The target was a bacterial DUF501 domain-containing protein: MVSEYEMKILAEQLGRLPREVRAIERYCPLGHPQVIRVYPLIGEKPFPTLFWLTCPSLIQQISRLEYQGVIEIVERLVQVDVSFRARYHKDHRTYITERWAELSEDDRRWVEAKGLRLVFMERGIGGVRDWDTVKCLHMHYAHHQARENVIGRWLDDHYAIVECQAKS

The starting binder was a nanobody of 114 residues: QVQLVESGGGLVQAGGSLRLSCAASGSIFSISSMGWYRQAPGKQRELVAAIFFDGGTEYADSVKGRFTLSRDNAKNTVYLQMNSLKPEDTAVYYCNVRGILDYWGQGTQVTVSS

The predicted pose of the binder on its target:
């Protein structure tokens, strides 16, 4: 359960109050929230992103990698490396299973009644329909820090990504 | 929902200048990064410049010293000042927001005649 104090910290980190936060999944070494889990139905609309980065330093570091062309590098790996692709597809399946289980029984019934089940069952990490594509790195890195994710692990293996630290 | 609105594109002679603007029409998280990509016919989209929450910037090598990116966080607007334009800068320029959720503009044409 996320306290009002922690919600204030998240609002300061993000510049506005995030909606439908269910948990802080990871804190940085200084004790600041770093990854949150979000309910995948916001304002009666599917929101297929289950985990968000909230640490400003991590968000910026990941954005730098995106602007430097790392999305394209990783997407190439997915398309040419059979083993990497198999692990990537497993990450999508695991993510989809957890996202569906996050919904209450009532909300699952509502989603089915509205004909929205396929959004939850087919949209992978980052909202992709084609699981051989990569739309962003932030959601994969958030997933990696909360669970297991081959892209996030690959990023840690190839780049010096640093969690938040005390200002010295 | 957020829309990115680009403006300032057009036709200019080589050596001239243009200033592109991109404004977000909606709420974005203030920690988001904003940037510009460009795509010439038959070529892959490439980064032009990006500006981060802390004011740091990255530029493609081909535009360093000629282009300057700045950001007005209060207006969620980014500006690309393009000086000493070359015919090779001719492309559709796309605004982009990254960090939490990704957004792309529809693009604005820049044409540099020799």
């Amino acid at each position: 359960m996320v306290s009002e104090y922690e919600m204030k910290i998240l609002a300061e980190q993000l510049g506005r109050l995030p909606r439908e936060v269910r948990a802080i999944e990871r804190y940085c070494p200084l004790g600041h929230p770093q990854v949150i889990r979000v309910y995948p139905l916001i304002g009666e609309k599917p929101f297929p992103t289950l985990f968000w980065l909230t640490c400003p330093s991590l968000i910026q570091q990941i954005s730098r990698l995106e602007y430097q062309g790392v999305i394209e590098i990783v997407e190439r790996l997915v398309q040419v490396d059979v083993s990497f692709r198999a692990r990537y597809h497993k990450d999508h399946r695991t993510y989809i299973t957890e996202r569906w289980a996050e919904l209450s029984e009532d909300d699952r019934r509502w989603v089915e009644a509205k004909g929205l089940r396929l959004v939850f069952m087919e949209r992978g990490i980052g909202g992709v329909r084609d699981w051989d594509t990569v739309k962003c790195l932030h959601m994969h890195y958030a997933h990696h820090q909360a669970r297991e994710n081959v892209i996030g692990r690959w990023l840690d293996d190839h780049y010096a990504i640093v969690e938040c630290q005390a200002k010295s | 929902q957020v829309q990115l609105v680009e403006s300032g594109g057009g036709l200019v002679q080589a050596g001239g200048s243009l200033r592109l603007s991109c404004a977000a029409s909606g709420s974005i998280f203030s920690i988001s990064s904003m940037g510009w990509y460009r795509q010439a016919p038959g070529k892959q989209r490439e980064l032009v410049a990006a500006i981060f929450f802390d004011g740091g910037t990255e530029y493609a090598d081909s535009v360093k010293g000629r282009f300057t990116l700045s950001r007005d966080n209060a207006k969620n607007t980014v500006y690309l000042q393009m000086n000493s334009l070359k015919p090779e800068d001719t492309a559709v320029y796309y605004c982009n927001v990254r960090g939490i959720l990704d957004y792309w503009g529809q693009g604005t044409q820049v044409t540099v005649s020799s």

The site was largely helical. Target Tyr67 met binder Ser33, Tyr37, Leu47, Ala50, Phe52, Asn96 and Arg98, while target Arg64 and Glu66 formed salt bridges with binder Glu58 and Arg98, respectively. The CDR1 and CDR3 loops covered the target's hydrophobic Leu14, Phe47, Trp52 and Ile59. Numbering is sequential along each chain and follows no antibody scheme. Every structure and binding outcome was computed, and none was measured.

The first mutant, G99S in CDR3, was predicted to be neutral, so the starting design remained the baseline. Glycine and serine both hydrogen-bonded to target His138 through the backbone, an interaction that needs no side chain.

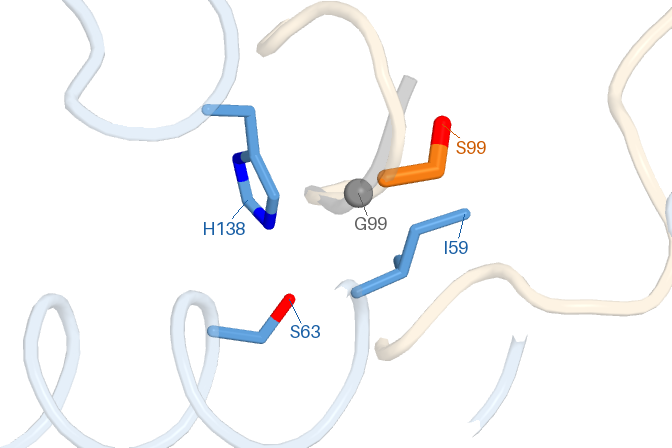
G99S beside target Ile59, Ser63 and His138, with the old side chain in gray, the new in orange and target residues in blue. Only one of the repeated predictions is pictured each time, with dashes for its possible hydrogen bonds; only those that persist from model to model count as bonds in the text.

With L101F in CDR3, predicted affinity rose. Leucine had rested against target Phe47, whereas phenylalanine also reached Thr49, Trp52 and Met139. The larger ring probably filled this mostly hydrophobic patch better, outweighing a lost contact between binder Ile31 and target Leu14. The edit entered the baseline.

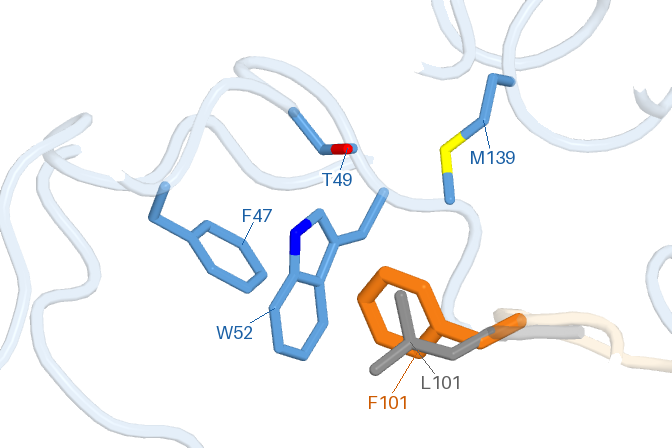
L101F with target Phe47, Thr49, Trp52 and Met139.

N96Y in CDR3 scored far below the baseline and was dropped. Asparagine had hydrogen-bonded to target Tyr67, and the mutant could not be placed reliably on the target. A bulky ring may have both broken that bond and crowded Tyr67.

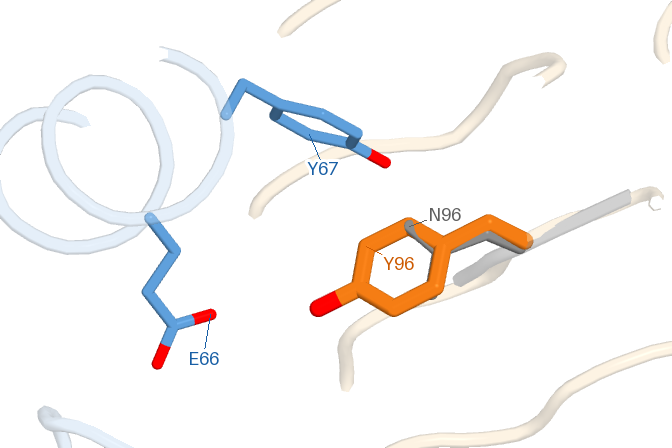
N96Y laid onto the baseline pose, near target Glu66 and Tyr67.

F52L in CDR2 left predicted affinity about level and was not kept. Phenylalanine had lain across target Gln60, Ser63, Arg64 and Tyr67; leucine retained only Gln60 and Arg64. New contacts may have compensated, as binder Ser30 gained a hydrogen bond to the backbone of target Leu14 and binder Phe53 met target Pro56.

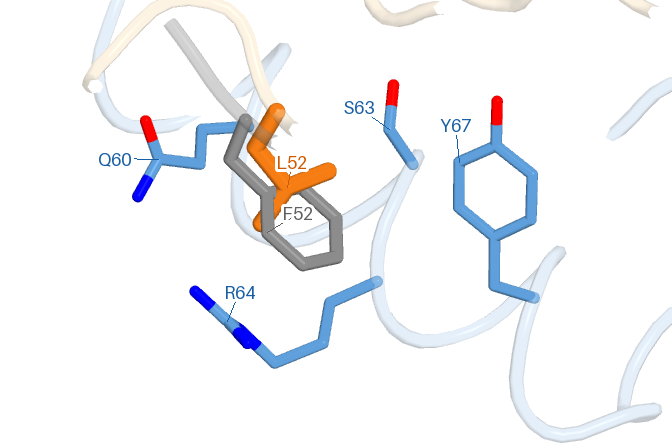
F52L with target Gln60, Ser63, Arg64 and Tyr67.

At the same position, F52T underperformed badly in silico and was discarded. No dependable binding geometry emerged. Since leucine had been tolerated, an aromatic ring seemed dispensable, but threonine was probably too short or too polar to cover this stretch of helix.

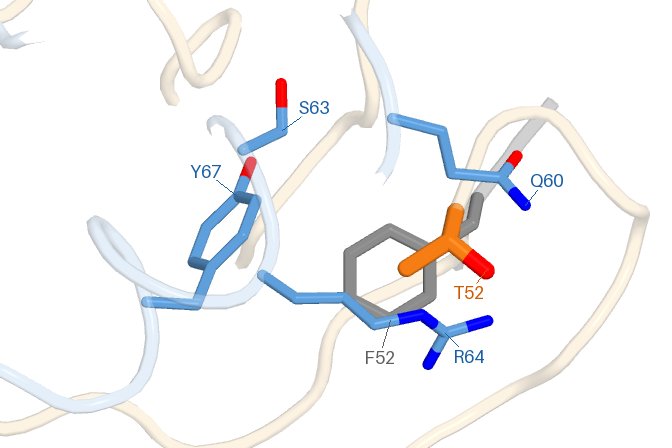
F52T laid onto the baseline pose, near target Gln60, Ser63, Arg64 and Tyr67.

R98D in CDR3 was predicted to be strongly deleterious, and arginine stayed. It had lain against target Glu66 and Tyr67 and formed a salt bridge with the glutamate. The mutant's placement was uncertain, but a short acidic side chain would be expected to lose that packing and turn attraction into repulsion.

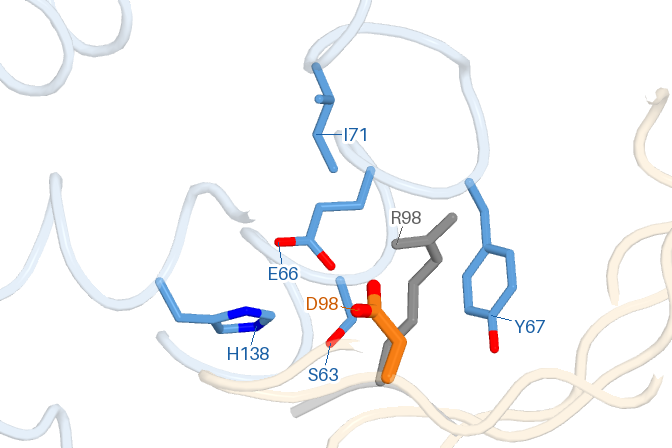
R98D laid onto the baseline pose, near target Ser63, Glu66, Tyr67, Ile71 and His138.

G35L in CDR1 was far inferior by the score and was rejected. In the baseline, the glycine backbone hydrogen-bonded to target Tyr67. Leucine gave no trustworthy complex, perhaps because the binder surface around that tyrosine had no room for it.

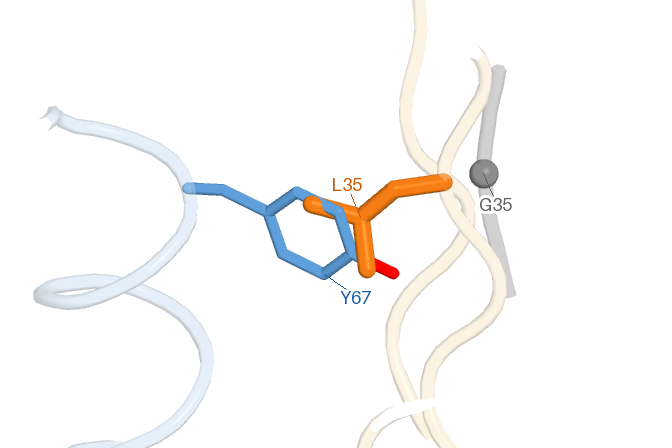
G35L laid onto the baseline pose, near target Tyr67.

F29Q in CDR1 scored alongside the baseline, which was retained. Phenylalanine had contacted target Leu14, Arg16 and Trp52, while glutamine only grazed Leu14 and Arg16. Binder Ser27 also lost its hydrogen bond to target Arg16, and binder Phe52 lost touch with target Ser63. The contacts did not explain why these losses cost so little.

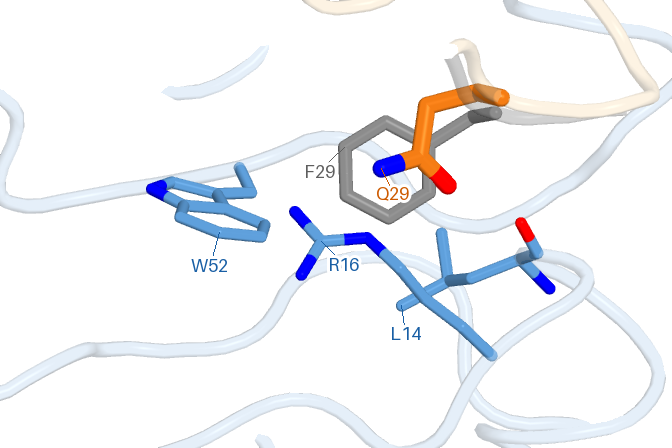
F29Q with target Leu14, Arg16 and Trp52.

With S33Y in CDR1, predicted affinity fell steeply, and the edit was dropped. Serine had sat in light contact with target Ser63 and Tyr67, and the mutant found no convincing fit. That light contact probably marked a narrow gap, too small for an aromatic ring.

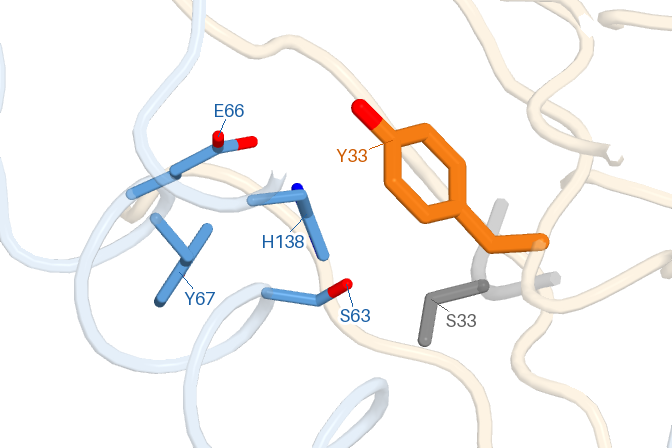
S33Y with target Ser63, Glu66, Tyr67 and His138.

F53I in CDR2 was neutral in silico and was not adopted. A backbone hydrogen bond to target Gln60 gave way to packing against it. Binder Arg98 gained backbone hydrogen bonds to target Ser63 and Tyr67, and binder Glu58 settled against target Gln68. However, binder Phe52 lost target Gln60 and Ser63, and binder Ser27 lost its bond to target Arg16, so the changes apparently cancelled.

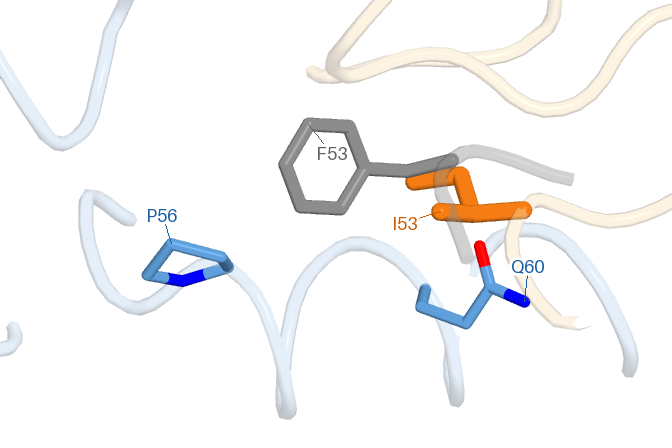
F53I with target Pro56 and Gln60.

D54S in CDR2 scored far below the baseline and was set aside. Aspartate had held target Gln60 through packing and both backbone and side-chain hydrogen bonds. The mutant had no reliable placement. Serine may have been too short to engage Gln60, and losing a negative charge near target Arg64 may also have mattered.

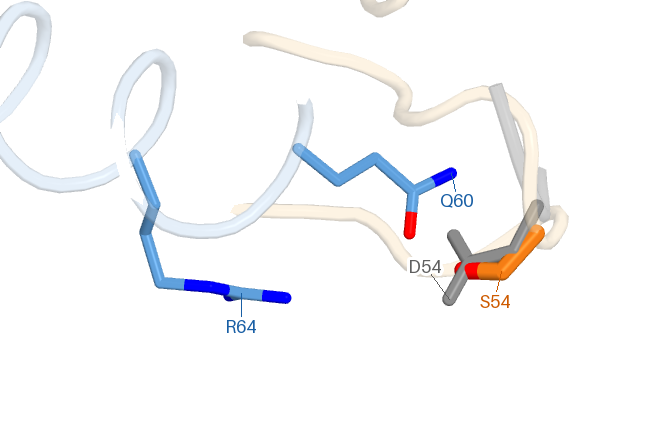
D54S with target Gln60 and Arg64.

D102E in CDR3 outperformed the baseline in silico. Aspartate had sat close to the like charge of target Glu66, whereas glutamate brushed target Lys135. The extra methylene probably let the carboxylate escape repulsion. Elsewhere, binder Ser30 gained a hydrogen bond to the backbone of target Leu14, and binder Ile31 regained contact with that leucine. D102E joined L101F in the baseline.

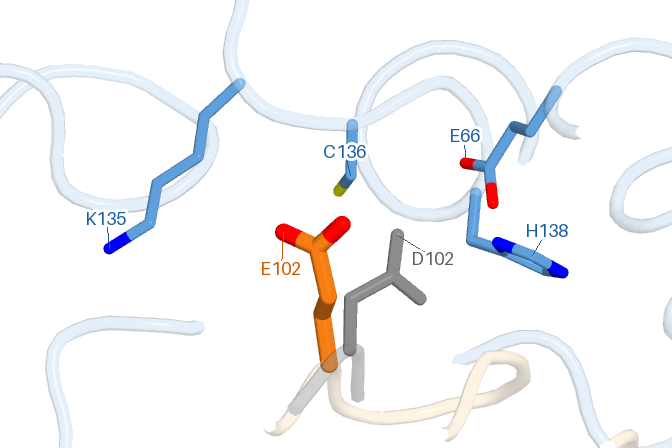
D102E with target Glu66, Lys135, Cys136 and His138.

After E58D in CDR2, predicted affinity hardly moved, and the baseline stood. The shorter acid kept the salt bridge to target Arg64 but lost a hydrogen bond to target Gln68, suggesting that this bond contributed little.

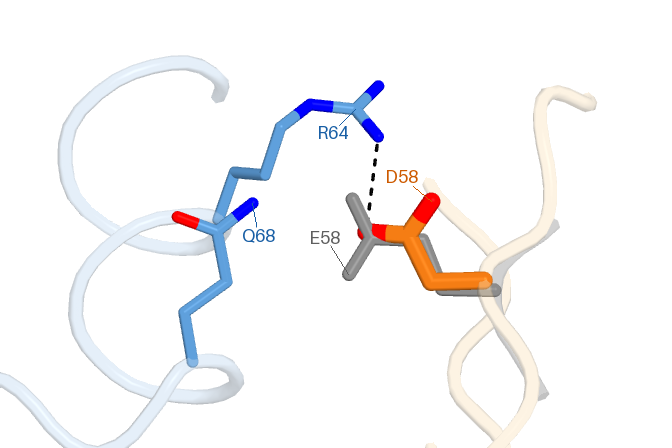
E58D with target Arg64 and Gln68.

G99S, now made alongside L101F and D102E, was inferior by the score and was left out. The backbone hydrogen bond to target His138 survived, but binder Phe52 lost contact with target Ser63. That small change did not clearly explain the result, though the two G99S mutants suggested that an edit's effect can depend on its background.

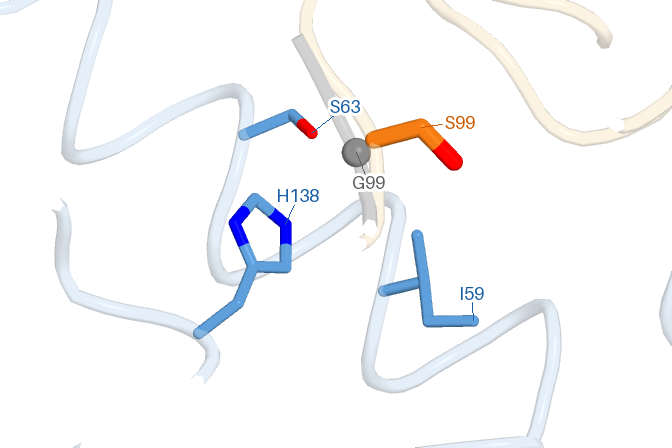
G99S with target Ile59, Ser63 and His138.

S33D in CDR1 was predicted to be highly deleterious and was discarded. Where serine had grazed target Ser63 and Tyr67, aspartate pressed against Tyr67, and the binder shifted. Binder Ile31, Asp54 and Glu58 gained interactions with target Gln60, Arg64 and Gln68, respectively, but binder Phe29 left target Leu14 and Arg16, and binder Ser27 lost its hydrogen bond. Together with S33Y, this suggested that the position needed a very small side chain.

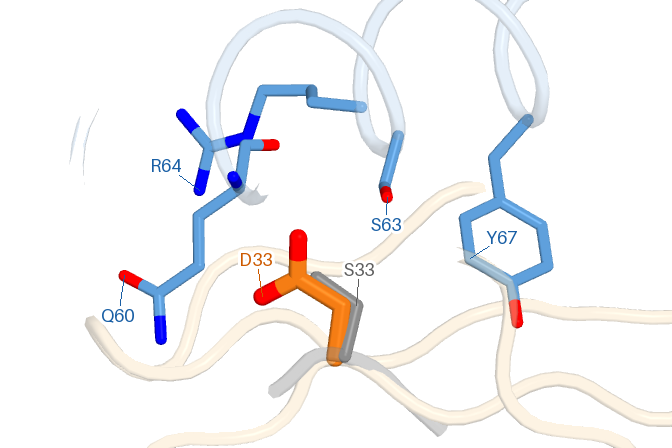
S33D with the old binder laid onto the new pose, near target Gln60, Ser63, Arg64 and Tyr67.

S27A in CDR1 made little difference to predicted affinity and was not carried forward. Alanine gave up the hydrogen bond to target Arg16 and only skimmed that residue. Such a bond may be worth little when water can replace it.

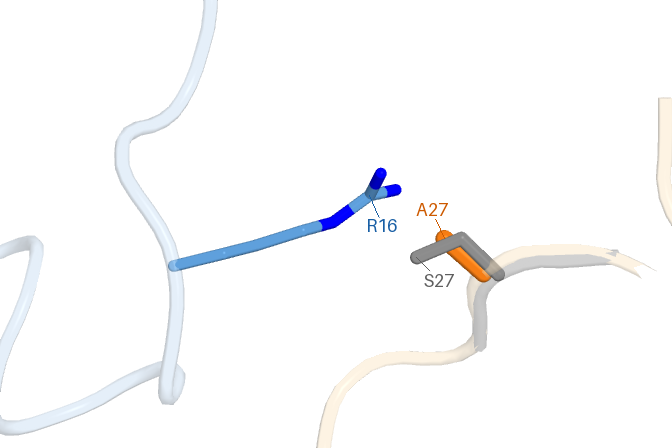
S27A with target Arg16.

S30G in CDR1 scored about even with the baseline, so serine remained. Glycine lost the side-chain hydrogen bond to the backbone of target Leu14 but preserved the bond between the two backbones, which apparently sufficed.

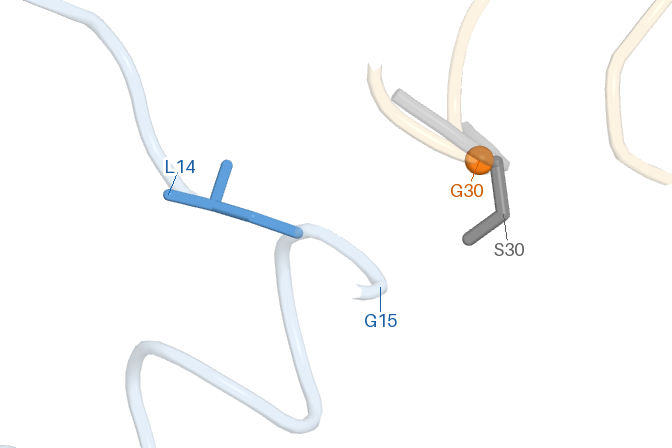
S30G with target Leu14 and Gly15.

E58L in CDR2 was predicted to be neutral and was not kept. Leucine traded the salt bridge with target Arg64 and the hydrogen bond to Gln68 for contact with Tyr67, while binder Ser27 gained a backbone hydrogen bond to target Arg16. Hydrophobic packing may have offset the lost polar interactions.

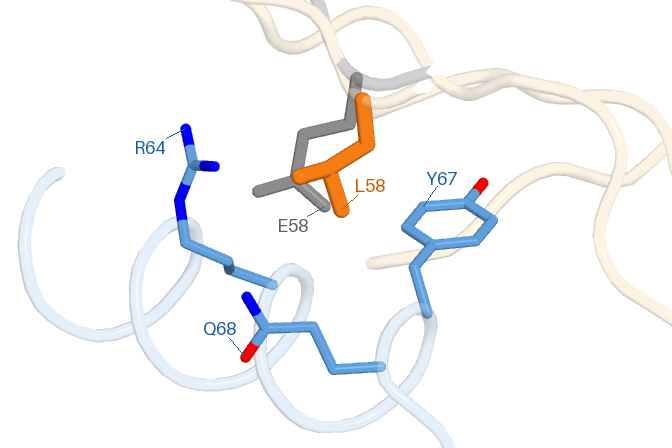
E58L with target Arg64, Tyr67 and Gln68.

The best design carried L101F and D102E, scored far above the start and had a confidently predicted interface: QVQLVESGGGLVQAGGSLRLSCAASGSIFSISSMGWYRQAPGKQRELVAAIFFDGGTEYADSVKGRFTLSRDNAKNTVYLQMNSLKPEDTAVYYCNVRGIFEYWGQGTQVTVSS

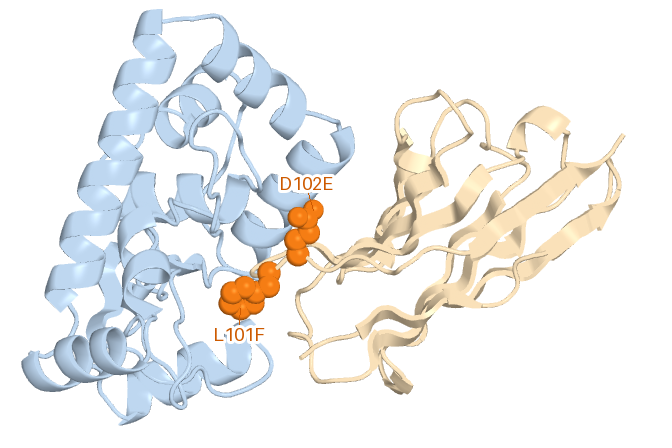
The final complex, with the target in pale blue, the binder in pale orange and the L101F and D102E side chains as orange spheres.

Overall, the predictions favored a binder that fitted closely around target Tyr67, with small Ser33 and Gly35, hydrogen-bonding Asn96, and packing from Tyr37, Leu47 and Ala50, though these last three were never varied. Along the same helix, they favored binder Arg98 opposite target Glu66, binder Asp54 against target Gln60, and a sizeable hydrophobic side chain, phenylalanine or leucine, at binder position 52.

The predicted gains came from CDR3, with an aromatic ring at 101 for target Phe47, Trp52 and Met139, and a longer acid at 102 that cleared target Glu66. Binder positions 27, 29, 30, 53 and 58 tolerated the substitutions tried. The changes to avoid in the binder were added bulk at 33, 35 or 96, aspartate at 33 or 98, a small polar residue at 52 or 54, and serine at 99 once Phe101 and Glu102 were in place.